Mutations in a nanobody against a Lacal_2735 family protein

The target is a Lacal_2735 family protein from Flavobacteriaceae, with the sequence: MNRIELIQLQLKKLSRRHKQLLERAYNYKQTDSALSDFFEFRAIKLLNKMNRLKYLSRDLHQEQPMA

The starting nanobody, numbered sequentially along its chain, is: QVQLVESGGGLVQPGGSLRLSCAASGFTFSSSKMTWVRQAPGKGPEWIAVIYNTGSTGRTDSTKGRFTISRDNAKNTLYLQMTSLKPEDTALYYCAKTEYTGFFVYIDYRGPGTQVTVSS

Structure prediction before any mutation:
Amino acid sequence: MNRIELIQLQLKKLSRRHKQLLERAYNYKQTDSALSDFFEFRAIKLLNKMNRLKYLSRDLHQEQPMA
Amino acid sequence: QVQLVESGGGLVQPGGSLRLSCAASGFTFSSSKMTWVRQAPGKGPEWIAVIYNTGSTGRTDSTKGRFTISRDNAKNTLYLQMTSLKPEDTALYYCAKTEYTGFFVYIDYRGPGTQVTVSS
């Protein structure tokens, strides 16, 4: 598996975890706002990591052979 | 109609300070969670700080405590106080109002942004 494919696989895993954190935040939104905020903040940190990987993947595509 | 308008960006020398403002209208600002996000050339968007309607805040580690988010509910204004600015802080900075739908979408509305450039 090349570097771009490894990054895409990691992005898939992070995307599932990000969705799970947002679902947990939503589930507590009306009943425990502090816990909802905790899950949301964890989702924010994960989003920053995902965005960094998305831009790395974009840069690697721009290095494709020009033969 | 939700509007967010950022201001206070500009050119600043390394080690300098800036205070960004975000004027908000079209929603109940005092009950809303607000955030600052930045995007540098060639990088993905980066969430910097969040302030909740209670006044509590969360910050990411990337700014190492140099940036402080605050709000003035009487003026419907969000602030970002930036100190010890570095060239890597050069980016478009924008504020955002977020809402949940239970499945997705962190940013409901955002402003057009204000450019911060840190260079000698």

All structures and outcomes described here are computational predictions, and none has been tested by experiment.

The first step, F104E in the binder's CDR3, is predicted to be beneficial. Phe104 only grazes the target's Leu22, and Glu104 makes similarly light contact with Leu22 and His18. No firm new interaction accounts for the gain, although a polar side chain may suit a position where an aromatic ring finds little to pack against. This variant becomes the incumbent, the best design so far, on which further mutations are made.

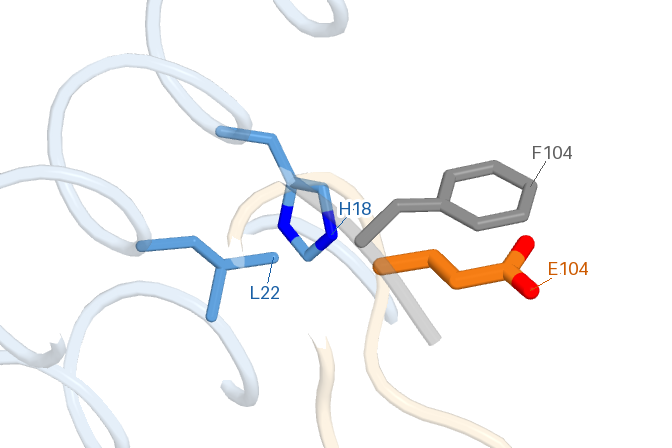
F104E is shown near target His18 and Leu22, with the old side chain in gray, the new one in orange and target residues in blue. In every panel, a dashed line is a polar contact in that particular model; a bond that most other predictions lack is treated as absent in the text.

In CDR1, K33T has a negative predicted effect. Lys33 lies against the target's Glu40 and forms a salt bridge with it, whereas the threonine variant cannot be placed on the target with confidence. Threonine is short and uncharged, so loss of the ion pair is a likely cause. Lys33 stays.

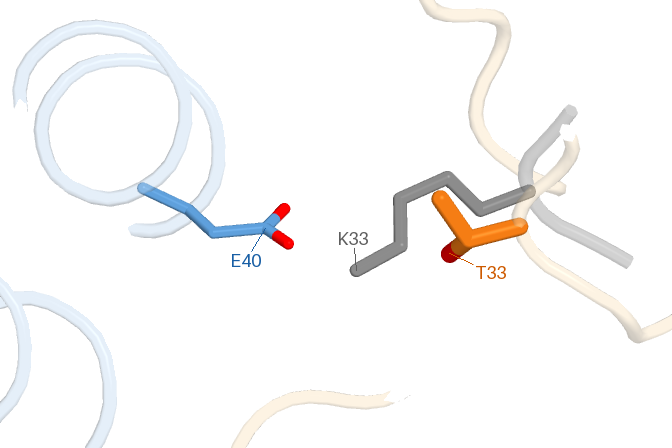
K33T is shown with target Glu40.

The mutation E104I is predicted to be deleterious. Ile104 brushes the target's Leu22 but loses the faint contact with His18, and elsewhere the binder's Thr60 stops packing against target Phe41. Like phenylalanine, isoleucine seems to offer hydrophobic surface that the target does little to bury, and Glu104 is retained.

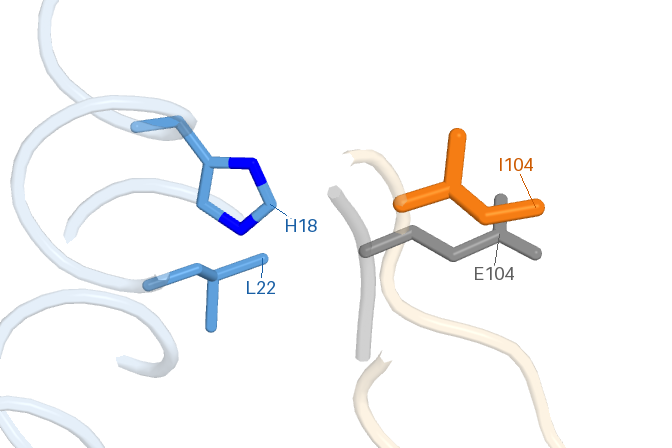
E104I appears beside target His18 and Leu22.

The next step, R59V in CDR2, is predicted to be neutral. Arginine and valine both merely skim the target's Phe41, which suggests that neither contributes much. The packing of binder Thr60 on Phe41 lapses again, here without evident cost. The incumbent is unchanged.

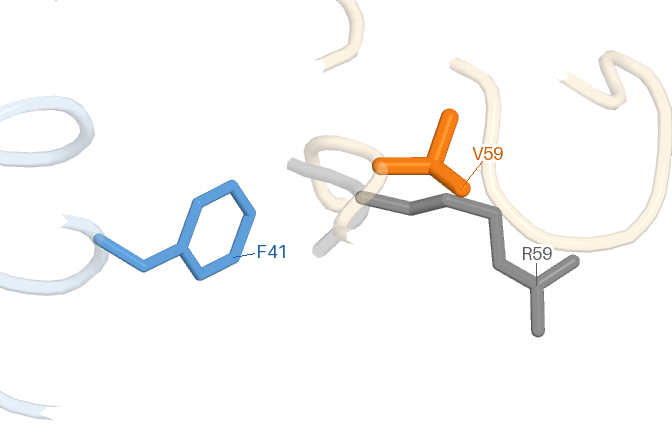
R59V is drawn with target Phe41.

For K33Y, the predicted effect is strongly negative. The salt bridge from Lys33 to the target's Glu40 is removed, and no reliable binding arrangement emerges. Tyrosine lacks the positive charge, as threonine does, and its bulky ring may also be hard to accommodate, which could explain the greater penalty. The mutation is discarded.

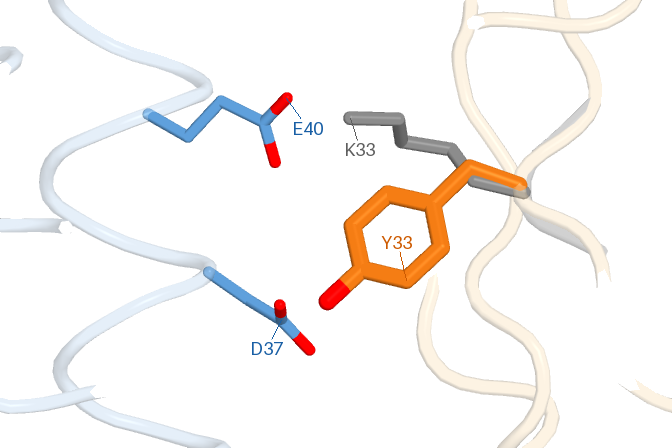
The K33Y variant is laid onto the earlier design's pose, with target Asp37 and Glu40.

Y52L, in CDR2, is predicted to be deleterious. Tyr52 rests on the target's Asp37 and forms a hydrogen bond to its backbone. Leu52 still meets Asp37 and adds packing on target Phe41, but the hydrogen bond disappears, as does the contact of binder Thr60 with Phe41. Hydrophobic contact apparently does not make up for the polar interaction, so Tyr52 remains.

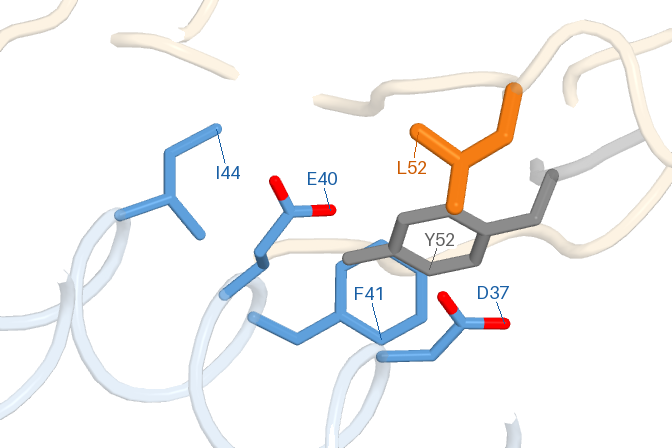
Y52L is shown among target Asp37, Glu40, Phe41 and Ile44.

A negative effect is predicted for T101I in CDR3. Thr101 has only marginal contact with the target's Leu22, yet with isoleucine the position of the binder becomes uncertain. The contacts do not explain this, though an effect on the shape of the loop is possible. The incumbent keeps its threonine.

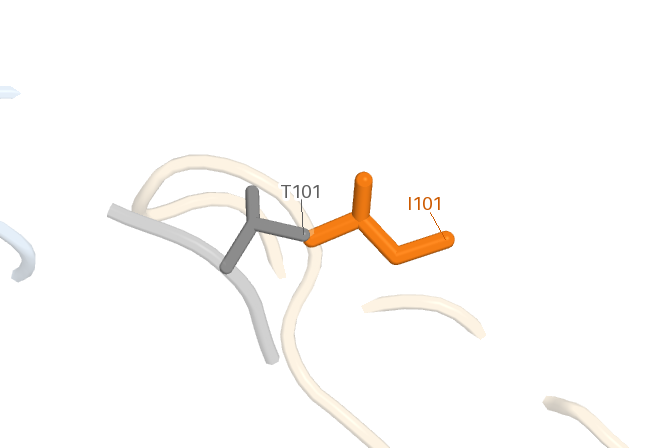
The T101I variant is superimposed on the earlier design's pose, with no target residue close enough to draw.

Made together in CDR3, E104Y and V105W are predicted to be deleterious. Tyr104 hardly reaches the target's Leu22, while Trp105 keeps the valine's packing on target Leu22 and Ile44 and extends to Leu47. Elsewhere, binder Val50 and Thr60 lose their packing on target Phe41, and binder Tyr100 its packing on target Glu40. The large indole may gain its contact by shifting the rest of the interface, but its effect cannot be separated from the loss of Glu104. Neither mutation is kept.

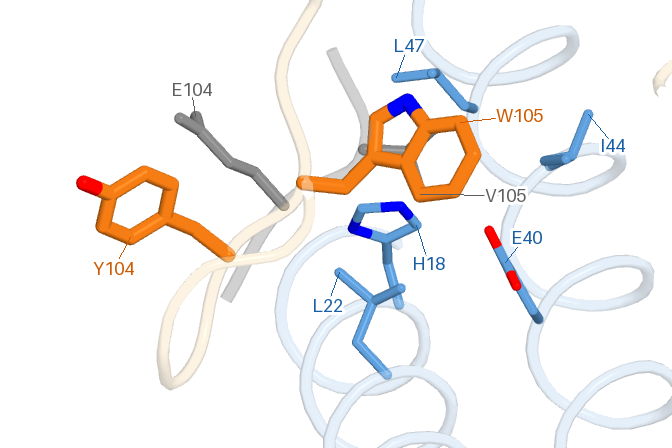
V105W and E104Y are shown with target His18, Leu22, Glu40, Ile44 and Leu47.

The step combining Y52F with F103E is predicted to be neutral. Lacking the hydroxyl, Phe52 gives up the hydrogen bond to the target's Asp37 backbone, but packs against Asp37, Glu40 and Phe41. In CDR3, Glu103 settles against target Lys19, where Phe103 only grazes His18, Lys19 and Leu22. Binder Thr54 gains a hydrogen bond to Asp37, and binder Thr60 loses its packing on Phe41. The gains and losses may cancel, and the incumbent stands.

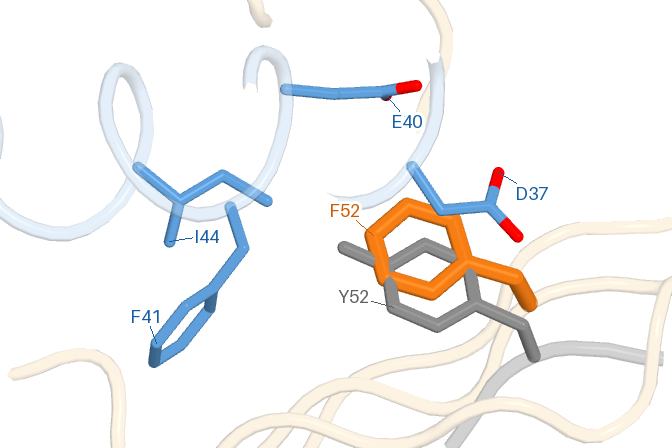
Y52F is drawn with target Asp37, Glu40, Phe41 and Ile44.

On its own, F103E has a positive predicted effect. Glu103 makes only slight contact with the target's Lys19 and Leu22, so the benefit may come from removing a poorly buried ring near a charged residue. The comparison also suggests that Y52F offsets this benefit in the preceding step, consistent with a useful hydrogen bond at binder position 52. Glu103 joins Glu104 in the incumbent.

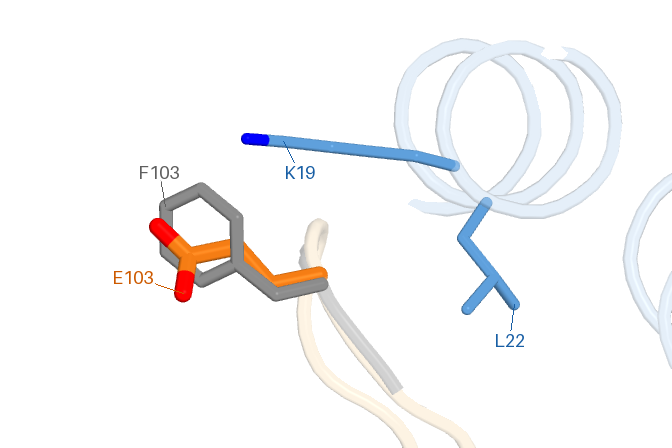
F103E appears beside target Lys19 and Leu22.

Shortening that side chain through E103D is predicted to be neutral. Aspartate keeps the charge and the same glancing contacts with target Lys19 and Leu22. Binder Val105 gains packing on target Leu47, while in the binder's framework Gln39 loses its hydrogen bond to target Tyr55 and Pro45 its packing on the same ring. The exact reach of the acid seems unimportant, and Glu103 stays.

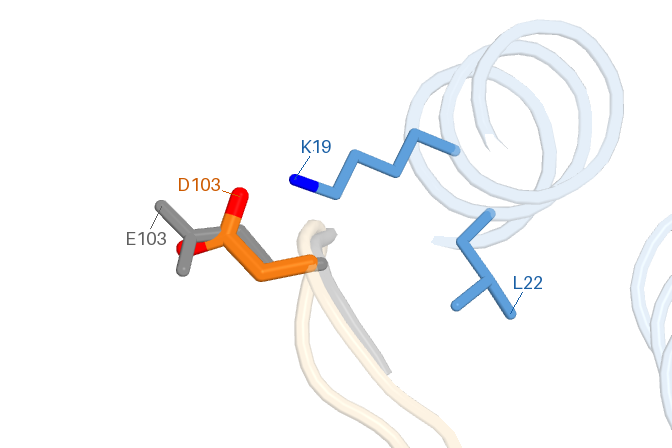
E103D is shown with target Lys19 and Leu22.

K33Y, repeated on the incumbent that now carries Glu103, is predicted to be strongly deleterious. Once more the salt bridge to target Glu40 is removed and the complex has no dependable arrangement. The improvement in CDR3 does not appear to lessen the need for Lys33, which is retained.

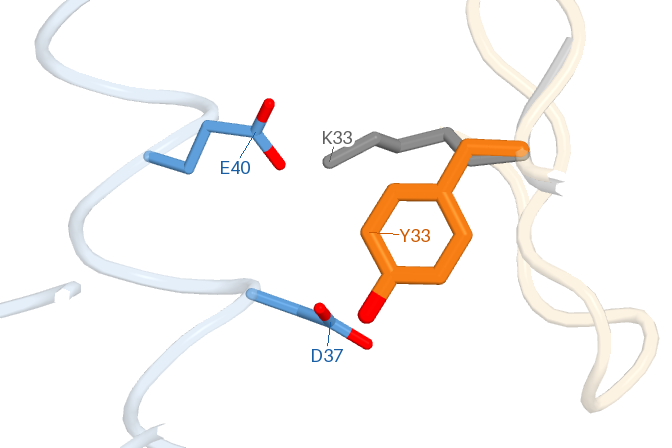
The K33Y variant is placed on the earlier design's pose, beside target Asp37 and Glu40.

When R59D and Y100G are introduced together, the predicted effect is strongly negative. In the incumbent, Tyr100 of CDR3 packs against the target's Leu22, Ala25, Tyr26, Lys29 and Glu40 and hydrogen-bonds to Ser36, whereas the double mutant has no well-defined placement. Glycine removes that entire side chain and may loosen the loop. This is the likelier cause, since binder Arg59 scarcely meets target Phe41, but a penalty from the aspartate cannot be excluded. Both mutations are dropped.

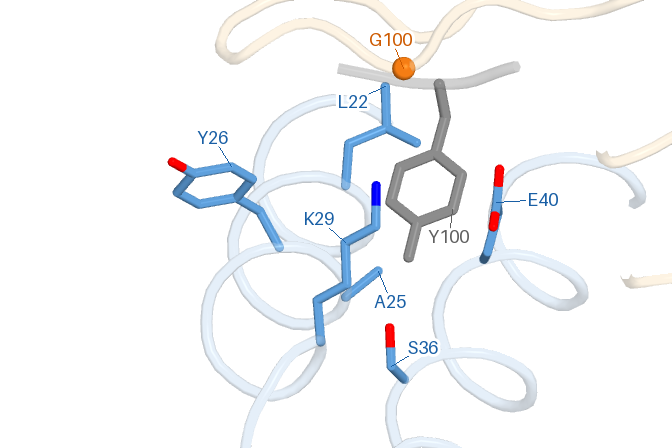
Y100G is shown among target Leu22, Ala25, Tyr26, Lys29, Ser36 and Glu40.

The combination of K33G, T101D and V105Y is predicted to be strongly deleterious. Gly33 cannot form the salt bridge to target Glu40, Asp101 replaces a threonine that lightly touches target Leu22 and Tyr26, and Tyr105 puts a large ring where valine fits against target Leu22 and Ile44. No trustworthy arrangement of the complex results. The loss of Lys33 could be enough, but any of the three may contribute, and none is kept.

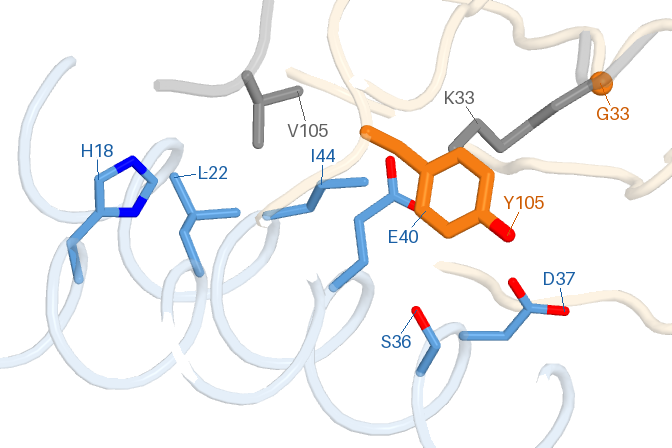
The variant carrying V105Y and K33G is laid onto the earlier design's pose, with target His18, Leu22, Ser36, Asp37, Glu40 and Ile44.

The single mutation Y100R is predicted to be deleterious. Arg100 preserves the packing on target Ala25 and Tyr26 and the hydrogen bond to Ser36, and adds a salt bridge with Glu40. However, it no longer rests against Leu22, and it brings a positive charge close to the target's Lys29. Repulsion and reduced hydrophobic contact plausibly outweigh the new ion pair, and the incumbent is unchanged.

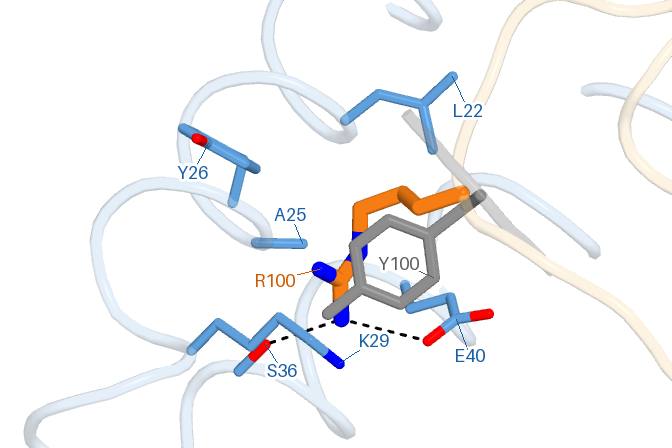
Y100R is drawn with target Leu22, Ala25, Tyr26, Lys29, Ser36 and Glu40.

The adjacent CDR3 mutations T101L and G102R have a negative predicted effect. Leu101 loses the threonine's light contacts with target Leu22 and Tyr26. Arg102 only brushes Leu22, whereas the glycine also skims target Lys19, Glu23 and Tyr26. Binder Glu103 gains a salt bridge with Lys19, but binder Gln39 and Pro45 disengage from target Tyr55, and binder Val105 from target Ile44. Given the result for T101I, replacing the threonine is a plausible cause, although this step does not isolate it. The pair is not adopted.

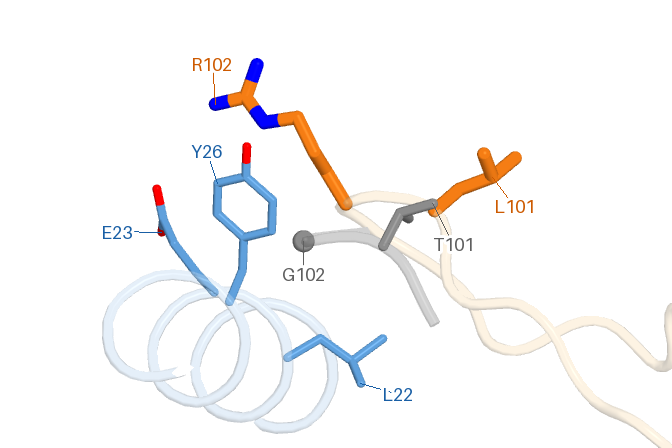
G102R and T101L are shown with target Leu22, Glu23 and Tyr26.

Pairing Y100L with G102R is predicted to be beneficial. Leu100 gives up the tyrosine's hydrogen bond to target Ser36 and part of its packing, but stays against Ala25 and Glu40 and forms a backbone hydrogen bond with Lys29. Arg102 now lies against target Tyr26, and binder Val105 gains contact with target Glu40. The arginine may cover surface that the smaller leucine vacates, though neither mutation can be credited alone. Both enter the incumbent.

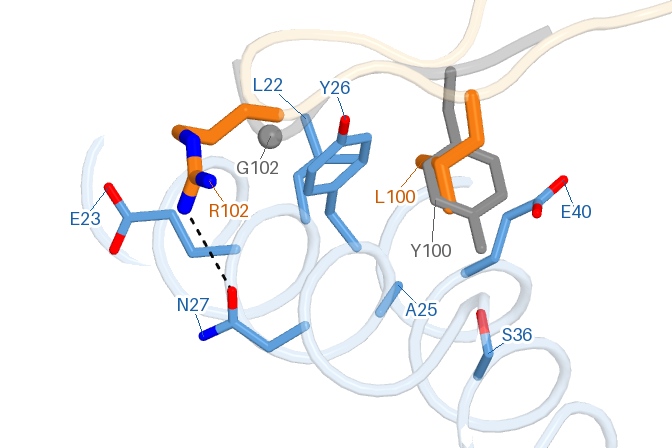
Y100L and G102R appear among target Leu22, Glu23, Ala25, Tyr26, Asn27, Ser36 and Glu40.

For Y52W, L100W and E103A together, the predicted effect is positive. Where Tyr52 hydrogen-bonds to the target backbone at Asp37 and Phe41, Trp52 bonds to Asp37 and Glu40 and packs against both Asp37 and Phe41. Trp100 keeps the contact with target Glu40 and trades those with Ala25 and Lys29 for packing on Leu22. Ala103, like the glutamate, hardly engages the target, and binder Val105 exchanges target Glu40 for Leu47. The two indoles may fit the helical surface better, but the individual contributions are unresolved. All three mutations are kept.

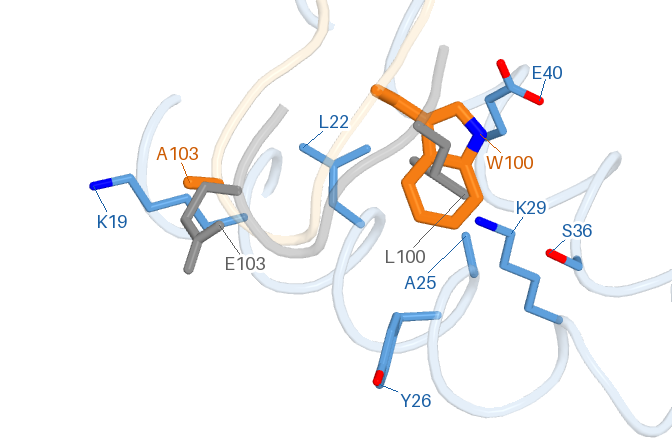
L100W and E103A are drawn with target Lys19, Leu22, Ala25, Tyr26, Lys29, Ser36 and Glu40.

This last variant is the best overall, predicted to be far better than the starting nanobody and to have a confidently placed interface. It differs from the start by Y52W, Y100W, G102R, F103A and F104E, and its sequence is: QVQLVESGGGLVQPGGSLRLSCAASGFTFSSSKMTWVRQAPGKGPEWIAVIWNTGSTGRTDSTKGRFTISRDNAKNTLYLQMTSLKPEDTALYYCAKTEWTRAEVYIDYRGPGTQVTVSS

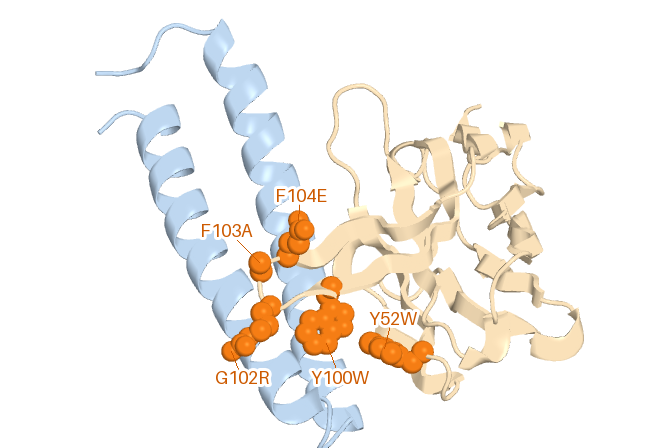
The whole final complex is shown with the target in pale blue, the binder in pale orange and the side chains that differ from the start as orange spheres.

Against this target, the predictions favor a binder that keeps Lys33 paired with target Glu40, since every variant lacking the lysine fares worse. At binder position 52 they favor an aromatic side chain that can also donate a hydrogen bond near target Asp37, and at position 100 a sizeable uncharged one that packs against Glu40 and the helix bearing Leu22 and Ala25. Arg102 suits the final design, where it rests on target Tyr26 and forms a salt bridge with Glu23, although it is never tested alone. Binder Trp47, Val50, Thr60 and Val105 together cover the target's hydrophobic Phe41, Ile44 and Leu47, while framework Pro45 and Trp47 make backbone hydrogen bonds to target Asn51 and Asn48, respectively.

The predictions disfavor large hydrophobic side chains at the lightly contacting binder positions 103 and 104, and a positive charge at position 100, close to target Lys29. They also argue for leaving Thr101 in place and, less certainly because the evidence comes from combined mutations, against a bulky aromatic in place of Val105.